# Reviewing a nanobody against rice succinate dehydrogenase subunit 5

The site on mitochondrial succinate dehydrogenase subunit 5 from rice (Oryza sativa subsp. japonica) poses a problem of mixed chemistry. Its helices and an adjoining loop present acidic, basic and nonpolar side chains close together, and a binder must cover this surface while compensating any polar groups it takes out of water.

Target sequence: SSNEKHLPAISDPEVESAFKDLMAASWTGLPDSLVIEAKKAASKATDDKAGKEALLNVFRAAEACEEFGGVLVTLRMALDDLCGITGENVGPLPGYIEDAVKSAYKRYMKYLESFGPEENYLRKKVENELGTKMIHLKMRCSGVGSEWGKITLIGTSGISGSYVELRA

Starting nanobody: EVQLVESGGGVVQPGGSLRLSCAASGFTFGNYILYWYRQAAGIERELIARIAGYSNIKYVDSVKGRFTISRDNSENTMYLQMNSLRAEDTGLYYCAAERPLRIGESDIDYWGQGTLVTVSS

Every structure and binding outcome described here is computed rather than measured. Numbering is sequential along each chain and follows no antibody scheme.

At the start, binder T28 and N31 in CDR1 hydrogen-bond to target R60 and Y111. CDR2 lies against target E113 and S114, while CDR3 reaches target F68, R107 and K110. Each trial alters the baseline, the best binder so far, and is compared with it. Residues belong to the binder unless marked as the target's.

## Trial 1: G to A at position 53, S to D at position 106

G53 in CDR2 makes a backbone hydrogen bond with target S114, and S106 in CDR3 grazes target R107. The pair brings a large predicted gain and becomes the baseline.

D106 forms salt bridges with target R107 and K110, while A53 loses the backbone bond. The pose shifts, bringing Y54 against target N57 and A61 and breaking the T28 bond. Either charge pairing or the new seating could be responsible.

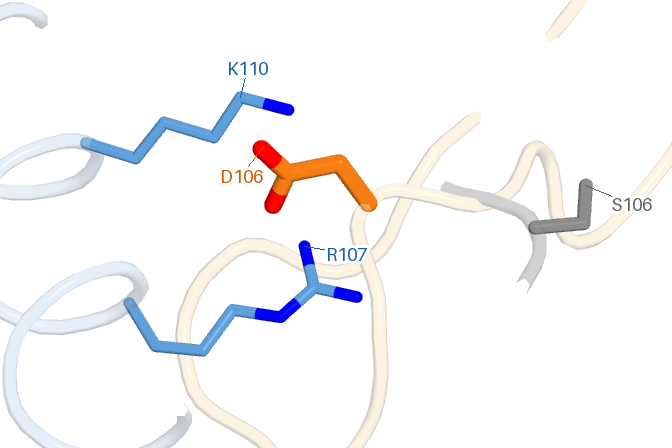
S to D at position 106 near target R107 and K110, with the old binder laid onto the new pose (old side chain gray, new orange, target blue). The close-ups each come from a single predicted structure, whose polar contacts are dashed; only those that persist from model to model count as bonds in the text.

## Trial 2: N to A at position 31, S to K at position 55

N31 hydrogen-bonds to target R60 and Y111, and S55 in CDR2 to target S114, G116 and E119. The substitutions are predicted to be tolerated, and the baseline stays.

A31 loses its hydrogen bonds, while K55 forms salt bridges with target E118 and E119. The effects may cancel.

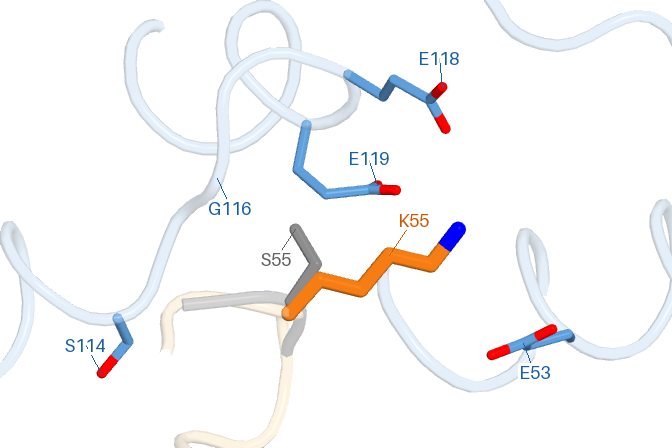
S to K at position 55, with target S114, E118 and E119.

## Trial 3: Y to Q at position 54

Y54 in CDR2 nestles among target N57, Y111, S114, F115, E119 and L122. Glutamine is far inferior by the score and is dropped.

Q54 finds no stable partner, and the binder shifts. A flexible amide probably cannot replace the ring's broad packing surface.

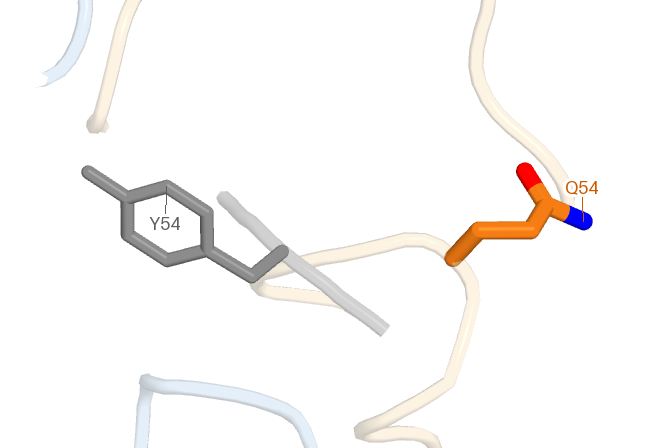
Y to Q at position 54, with the old binder laid onto the new pose.

## Trial 4: L to V at position 101, I to A at position 103

In CDR3, L101 rests against target A64, F68 and Y111, and I103 against target F68, V71, A100, S103 and A104. The result is a large predicted loss.

V101 keeps its partners, but A103 retains only target V71. Poorer coverage of this largely nonpolar patch is the likely cause, although neither substitution is tested alone.

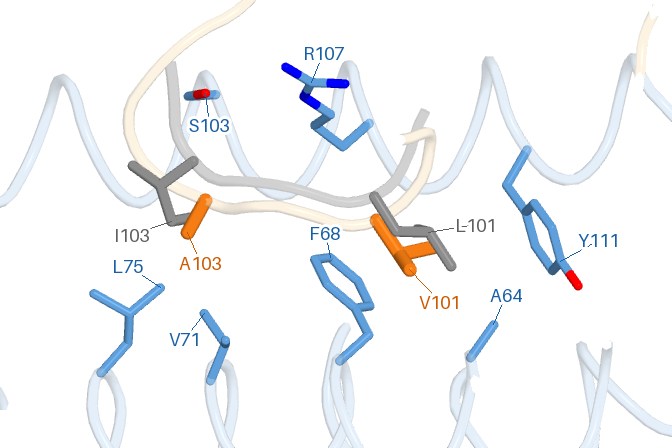
L to V at position 101 and I to A at position 103, with target F68, V71 and Y111.

## Trial 5: E to D at position 105

E105 in CDR3 hydrogen-bonds to target R107 through its backbone. Aspartate is predicted to be slightly advantageous and is carried forward.

The shorter residue keeps the negative charge but only brushes target R107. The contacts do not explain the gain.

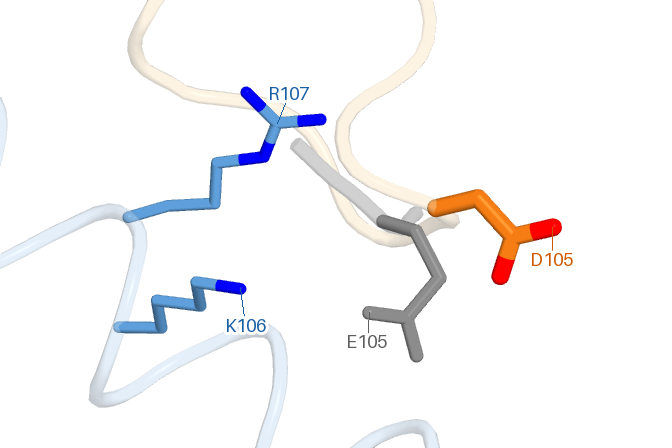
E to D at position 105, with target K106 and R107.

## Trial 6: N to D at position 31, A to S at position 53

N31 bonds to target Y111 and the backbone of target R60, which A53 also grazes. This combination is predicted to be strongly damaging.

S53 gains a hydrogen bond to target E119, but D31 loses the amide's bonds and sits near target E63. Repulsion between these acids may contribute, as may the loss of A52 packing against target S114.

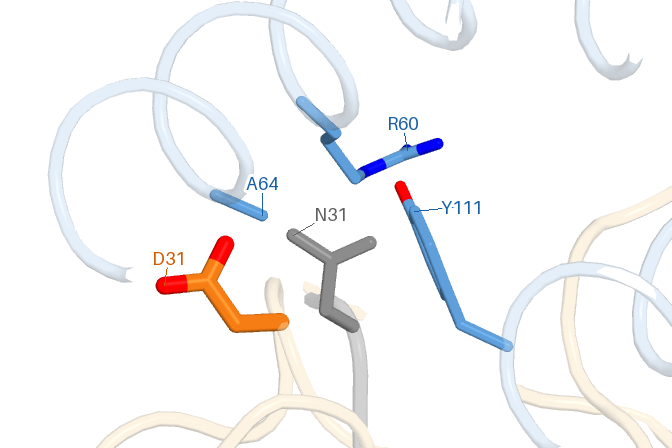
N to D at position 31, with target R60, A64 and Y111.

## Trial 7: R to N at position 99

R99 in CDR3 forms a salt bridge with target E67. Asparagine is slightly superior by the score and joins the baseline.

The bridge gives way to a bond from the N99 backbone to target R107, and P100 gains packing against target K110. Less positive charge may help the loop settle beside these basic residues.

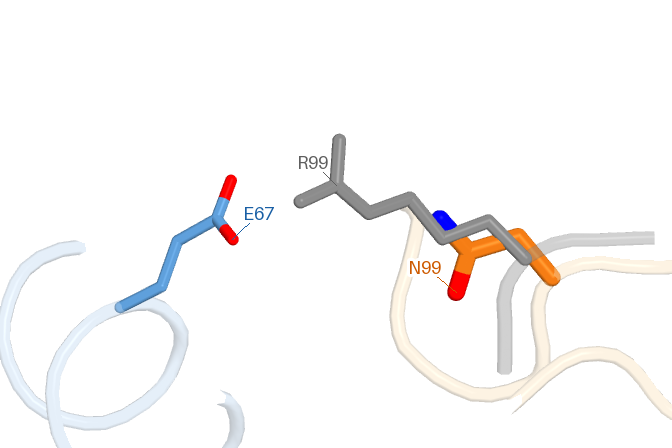
R to N at position 99, with target E67.

## Trial 8: R to L at position 102

R102 in CDR3 bonds through its backbone to target R107, placing like charges close together. Leucine is predicted to be tolerated but is not adopted.

The backbone bond survives and the like-charge contact disappears. Any benefit may be offset elsewhere, since R50 loses its salt bridge with target E113 and N31 its bond to target Y111.

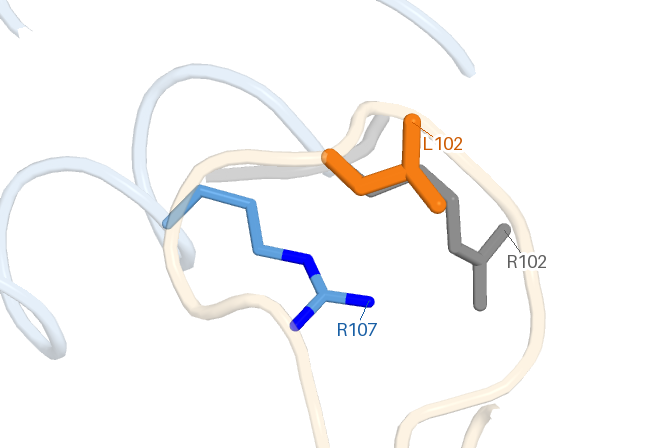
R to L at position 102, with target R107.

## Trial 9: S to Y at position 55, R to T at position 102

S55 hydrogen-bonds to target E119, and R102 still lies beside target R107. A slight predicted gain makes this pair the baseline.

Y55 packs against target E53 and E119 and hydrogen-bonds to the former, while Y54 gains backbone bonds with target S114 and G116. T102 keeps its backbone bond without the positive charge. Either change could help.

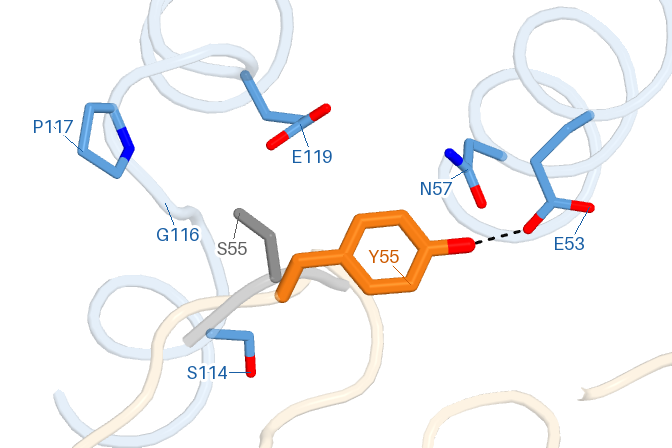
S to Y at position 55, with target E53, N57 and E119.

## Trial 10: N to G at position 31, Y to S at position 55

N31 contacts target R60 and Y111, while Y55 lies against target E53 and E119. The variant is far inferior by the score.

G31 scarcely reaches target R60. S55 finds hydrogen bonds to target S114, E118 and E119, but Y54 loses its hold on target A61. Trimming both side chains may leave that ring less well supported.

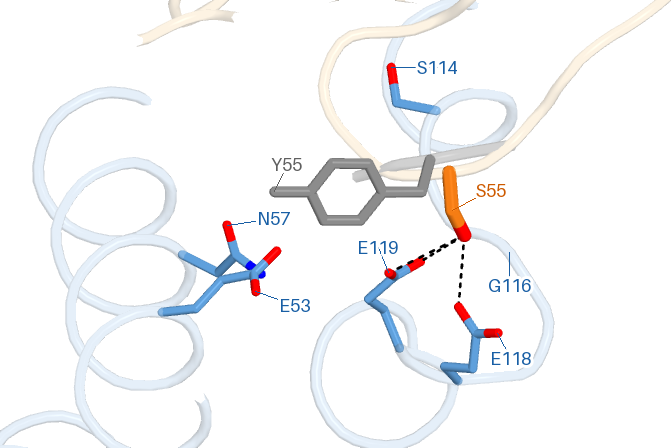
Y to S at position 55, with target E53, S114, E118 and E119.

## Trial 11: A to N at position 52, Y to V at position 54

A52 in CDR2 touches target S114, and Y54 now packs broadly, with partners including target A61, Y111, F115 and L122. A large predicted loss follows.

N52 adds hydrogen bonds to target S114, but V54 reaches only target N57, F115 and E119. The added bonds apparently cannot make up for the missing ring.

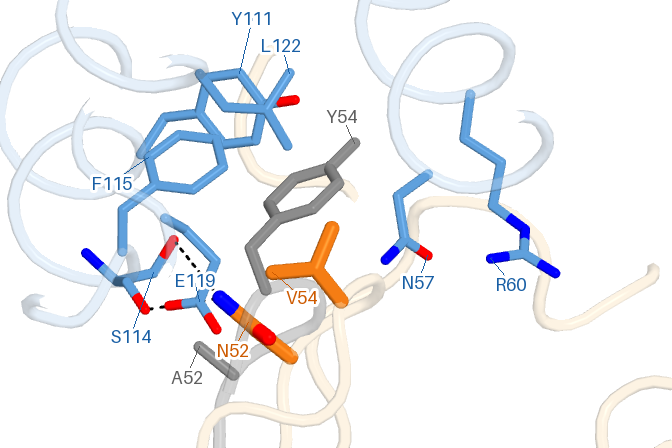
A to N at position 52 and Y to V at position 54, with target Y111, S114 and F115.

## Trial 12: Y to N at position 54, G to Q at position 104

Besides packing, Y54 hydrogen-bonds to target A61 and Y111. The backbone of G104 in CDR3 bonds to target S103. Replacing both is predicted to be severely damaging.

The binder cannot be placed reliably, so no new contacts can be read. Losing the ring is a plausible cause, though glutamine might also disturb CDR3.

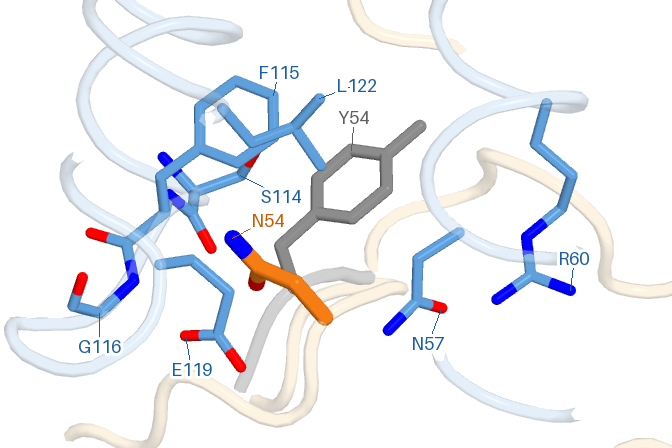
Y to N at position 54, with target N57, F115 and L122.

## Trial 13: Y to L at position 54, Y to H at position 55

Y54 sits against target Y111, F115 and L122, among others, and Y55 bonds to target E53. By the score, the new pair is far inferior.

L54 keeps some packing but misses target A61, Y111 and L122, and H55 only skims target E119. Hydrophobicity alone seems insufficient at position 54, although histidine may share the cost.

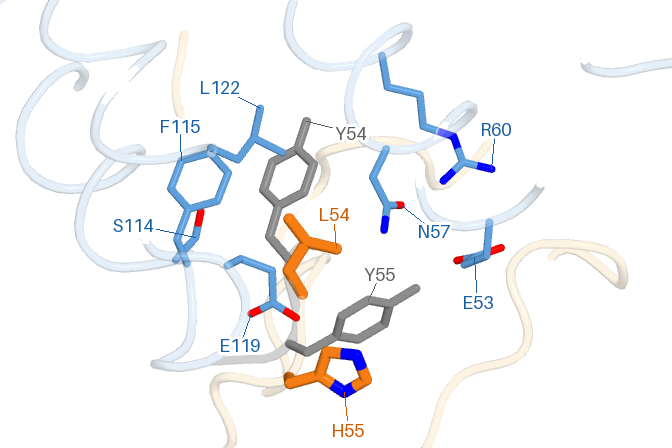
Y to L at position 54 and Y to H at position 55, with target E53, F115 and E119.

## Trial 14: A to G at position 53, Y to S at position 55

A53 lightly touches target N57 and S114, while Y55 engages target E53 and E119. Restoring the starting residues gives a large predicted loss.

G53 recovers its backbone bond with target S114 and T28 its bond to target R60. S55 makes little contact, and Y54 loses its bonds to target A61 and Y111. This partial return to the starting contacts suggests that alanine helps seat the ring, though its role is not isolated.

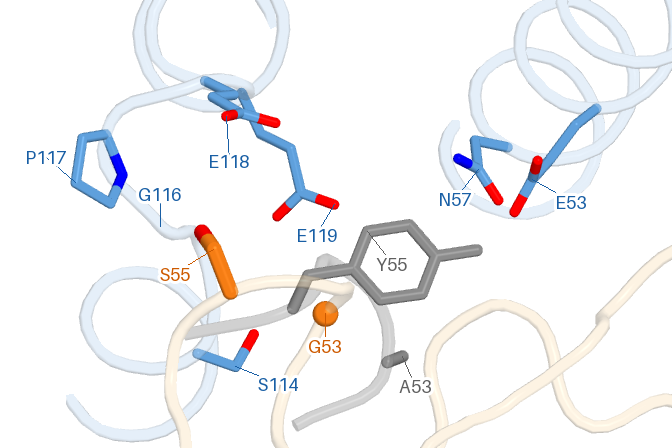
A to G at position 53 and Y to S at position 55, with target E53, S114 and E119.

## Trial 15: N to G at position 56, E to Y at position 98

N56 in CDR2 bonds to the backbone of target E113 and S114, and E98 in CDR3 forms salt bridges with target R107 and K110. The substitutions are predicted to be highly damaging.

No dependable binding arrangement emerges. Removing an amide and an acid together probably weakens the attachment of both loops, but their shares cannot be separated.

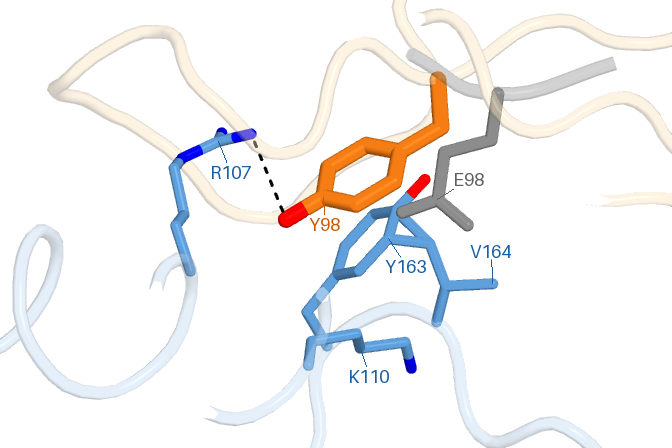
E to Y at position 98, with target R107 and K110.

## Trial 16: D to E at position 106

In the current baseline, D106 makes only marginal contact with target R107. Glutamate is level by the score, so aspartate stays.

The longer E106 forms a salt bridge with target K106. The cost of ordering and dehydrating these flexible side chains may balance their attraction.

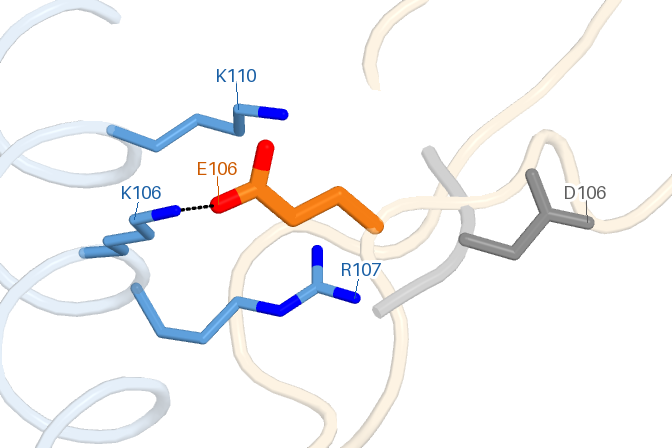
D to E at position 106, with target K106, R107 and K110.

## Trial 17: Y to Q at position 55

Y55 hydrogen-bonds to target E53 and leans on target E119. Glutamine brings neither a predicted gain nor a loss, and the baseline stands.

Q55 merely grazes target S114 and G116, which suggests that this tyrosine's own contacts contribute little.

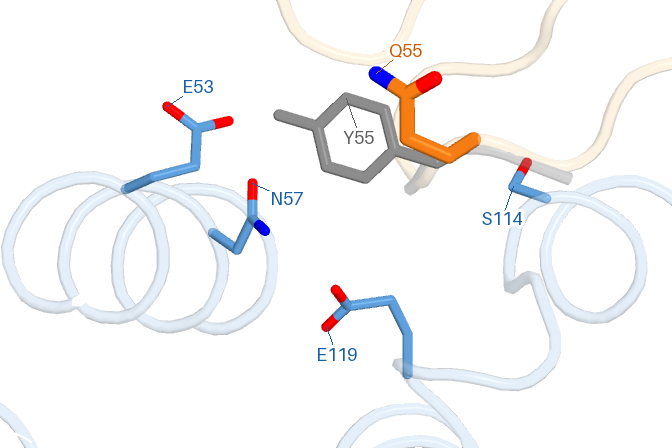
Y to Q at position 55, with target E53, S114 and E119.

## Trial 18: N to S at position 31, Y to G at position 55

N31 packs against target R60 and Y111, and Y55 against target E53 and E119. The smaller residues are predicted to be tolerated but are not carried forward.

Both make only faint contact. New backbone bonds from G30 to target R60 and from P100 to target R107 may compensate, along with a restored salt bridge between R50 and target E113. The contacts do not fully explain the contrast with trial 10.

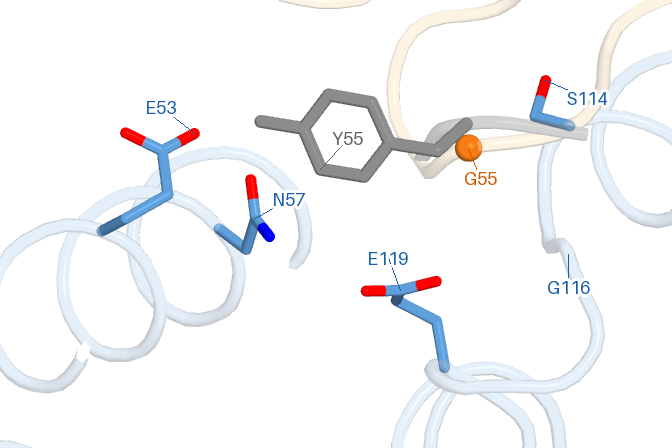
Y to G at position 55, with target E53, S114, G116 and E119.

## The resulting design

The best design is that of trial 9, which is far superior to the start by the score and has a confidently predicted interface. Its new residues are A53, Y55, N99, T102, D105 and D106.

Final sequence: EVQLVESGGGVVQPGGSLRLSCAASGFTFGNYILYWYRQAAGIERELIARIAAYYNIKYVDSVKGRFTISRDNSENTMYLQMNSLRAEDTGLYYCAAENPLTIGDDDIDYWGQGTLVTVSS

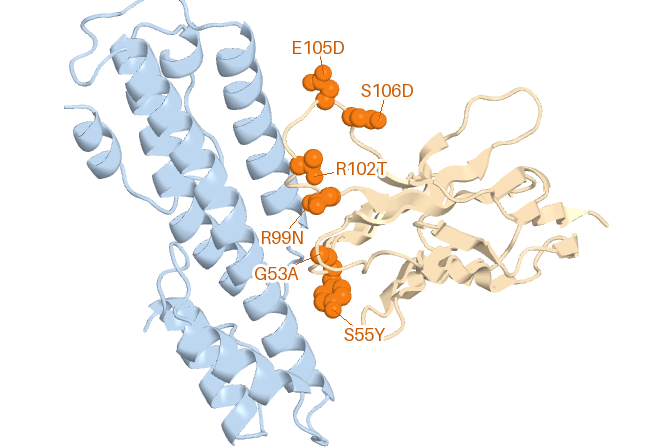
The final complex, with the target pale blue, the binder pale orange and side chains that differ from the start as orange spheres.

## What this target wants from a binder

The predictions most clearly favor tyrosine at position 54, where it combines hydrogen bonding with packing among target N57, A61, Y111, F115 and L122. Every variant lacking it shows a large predicted loss, although only glutamine is tested alone and no other aromatic is tried. A second anchor appears to be L101 and I103, whose bulky aliphatic side chains cover the patch around target F68.

Near target R107 and K110, the predictions favor acids at positions 98, 105 and 106, with a slight lean toward neutral residues at 99 and perhaps 102. A53 and D106 together give the only large predicted gain, so both are worth keeping. N56, which bonds to the target backbone, is best retained along with E98.

Position 55 accepts varied side chains, and position 31 accepts asparagine, alanine or serine in the combinations tried. The predictions disfavor variants with aspartate or glycine at 31, smaller residues at both 101 and 103, or a return to glycine at 53, though all of this evidence comes from paired substitutions. Above all, they favor preserving the aromatic and aliphatic packing over adding polar contacts at its expense.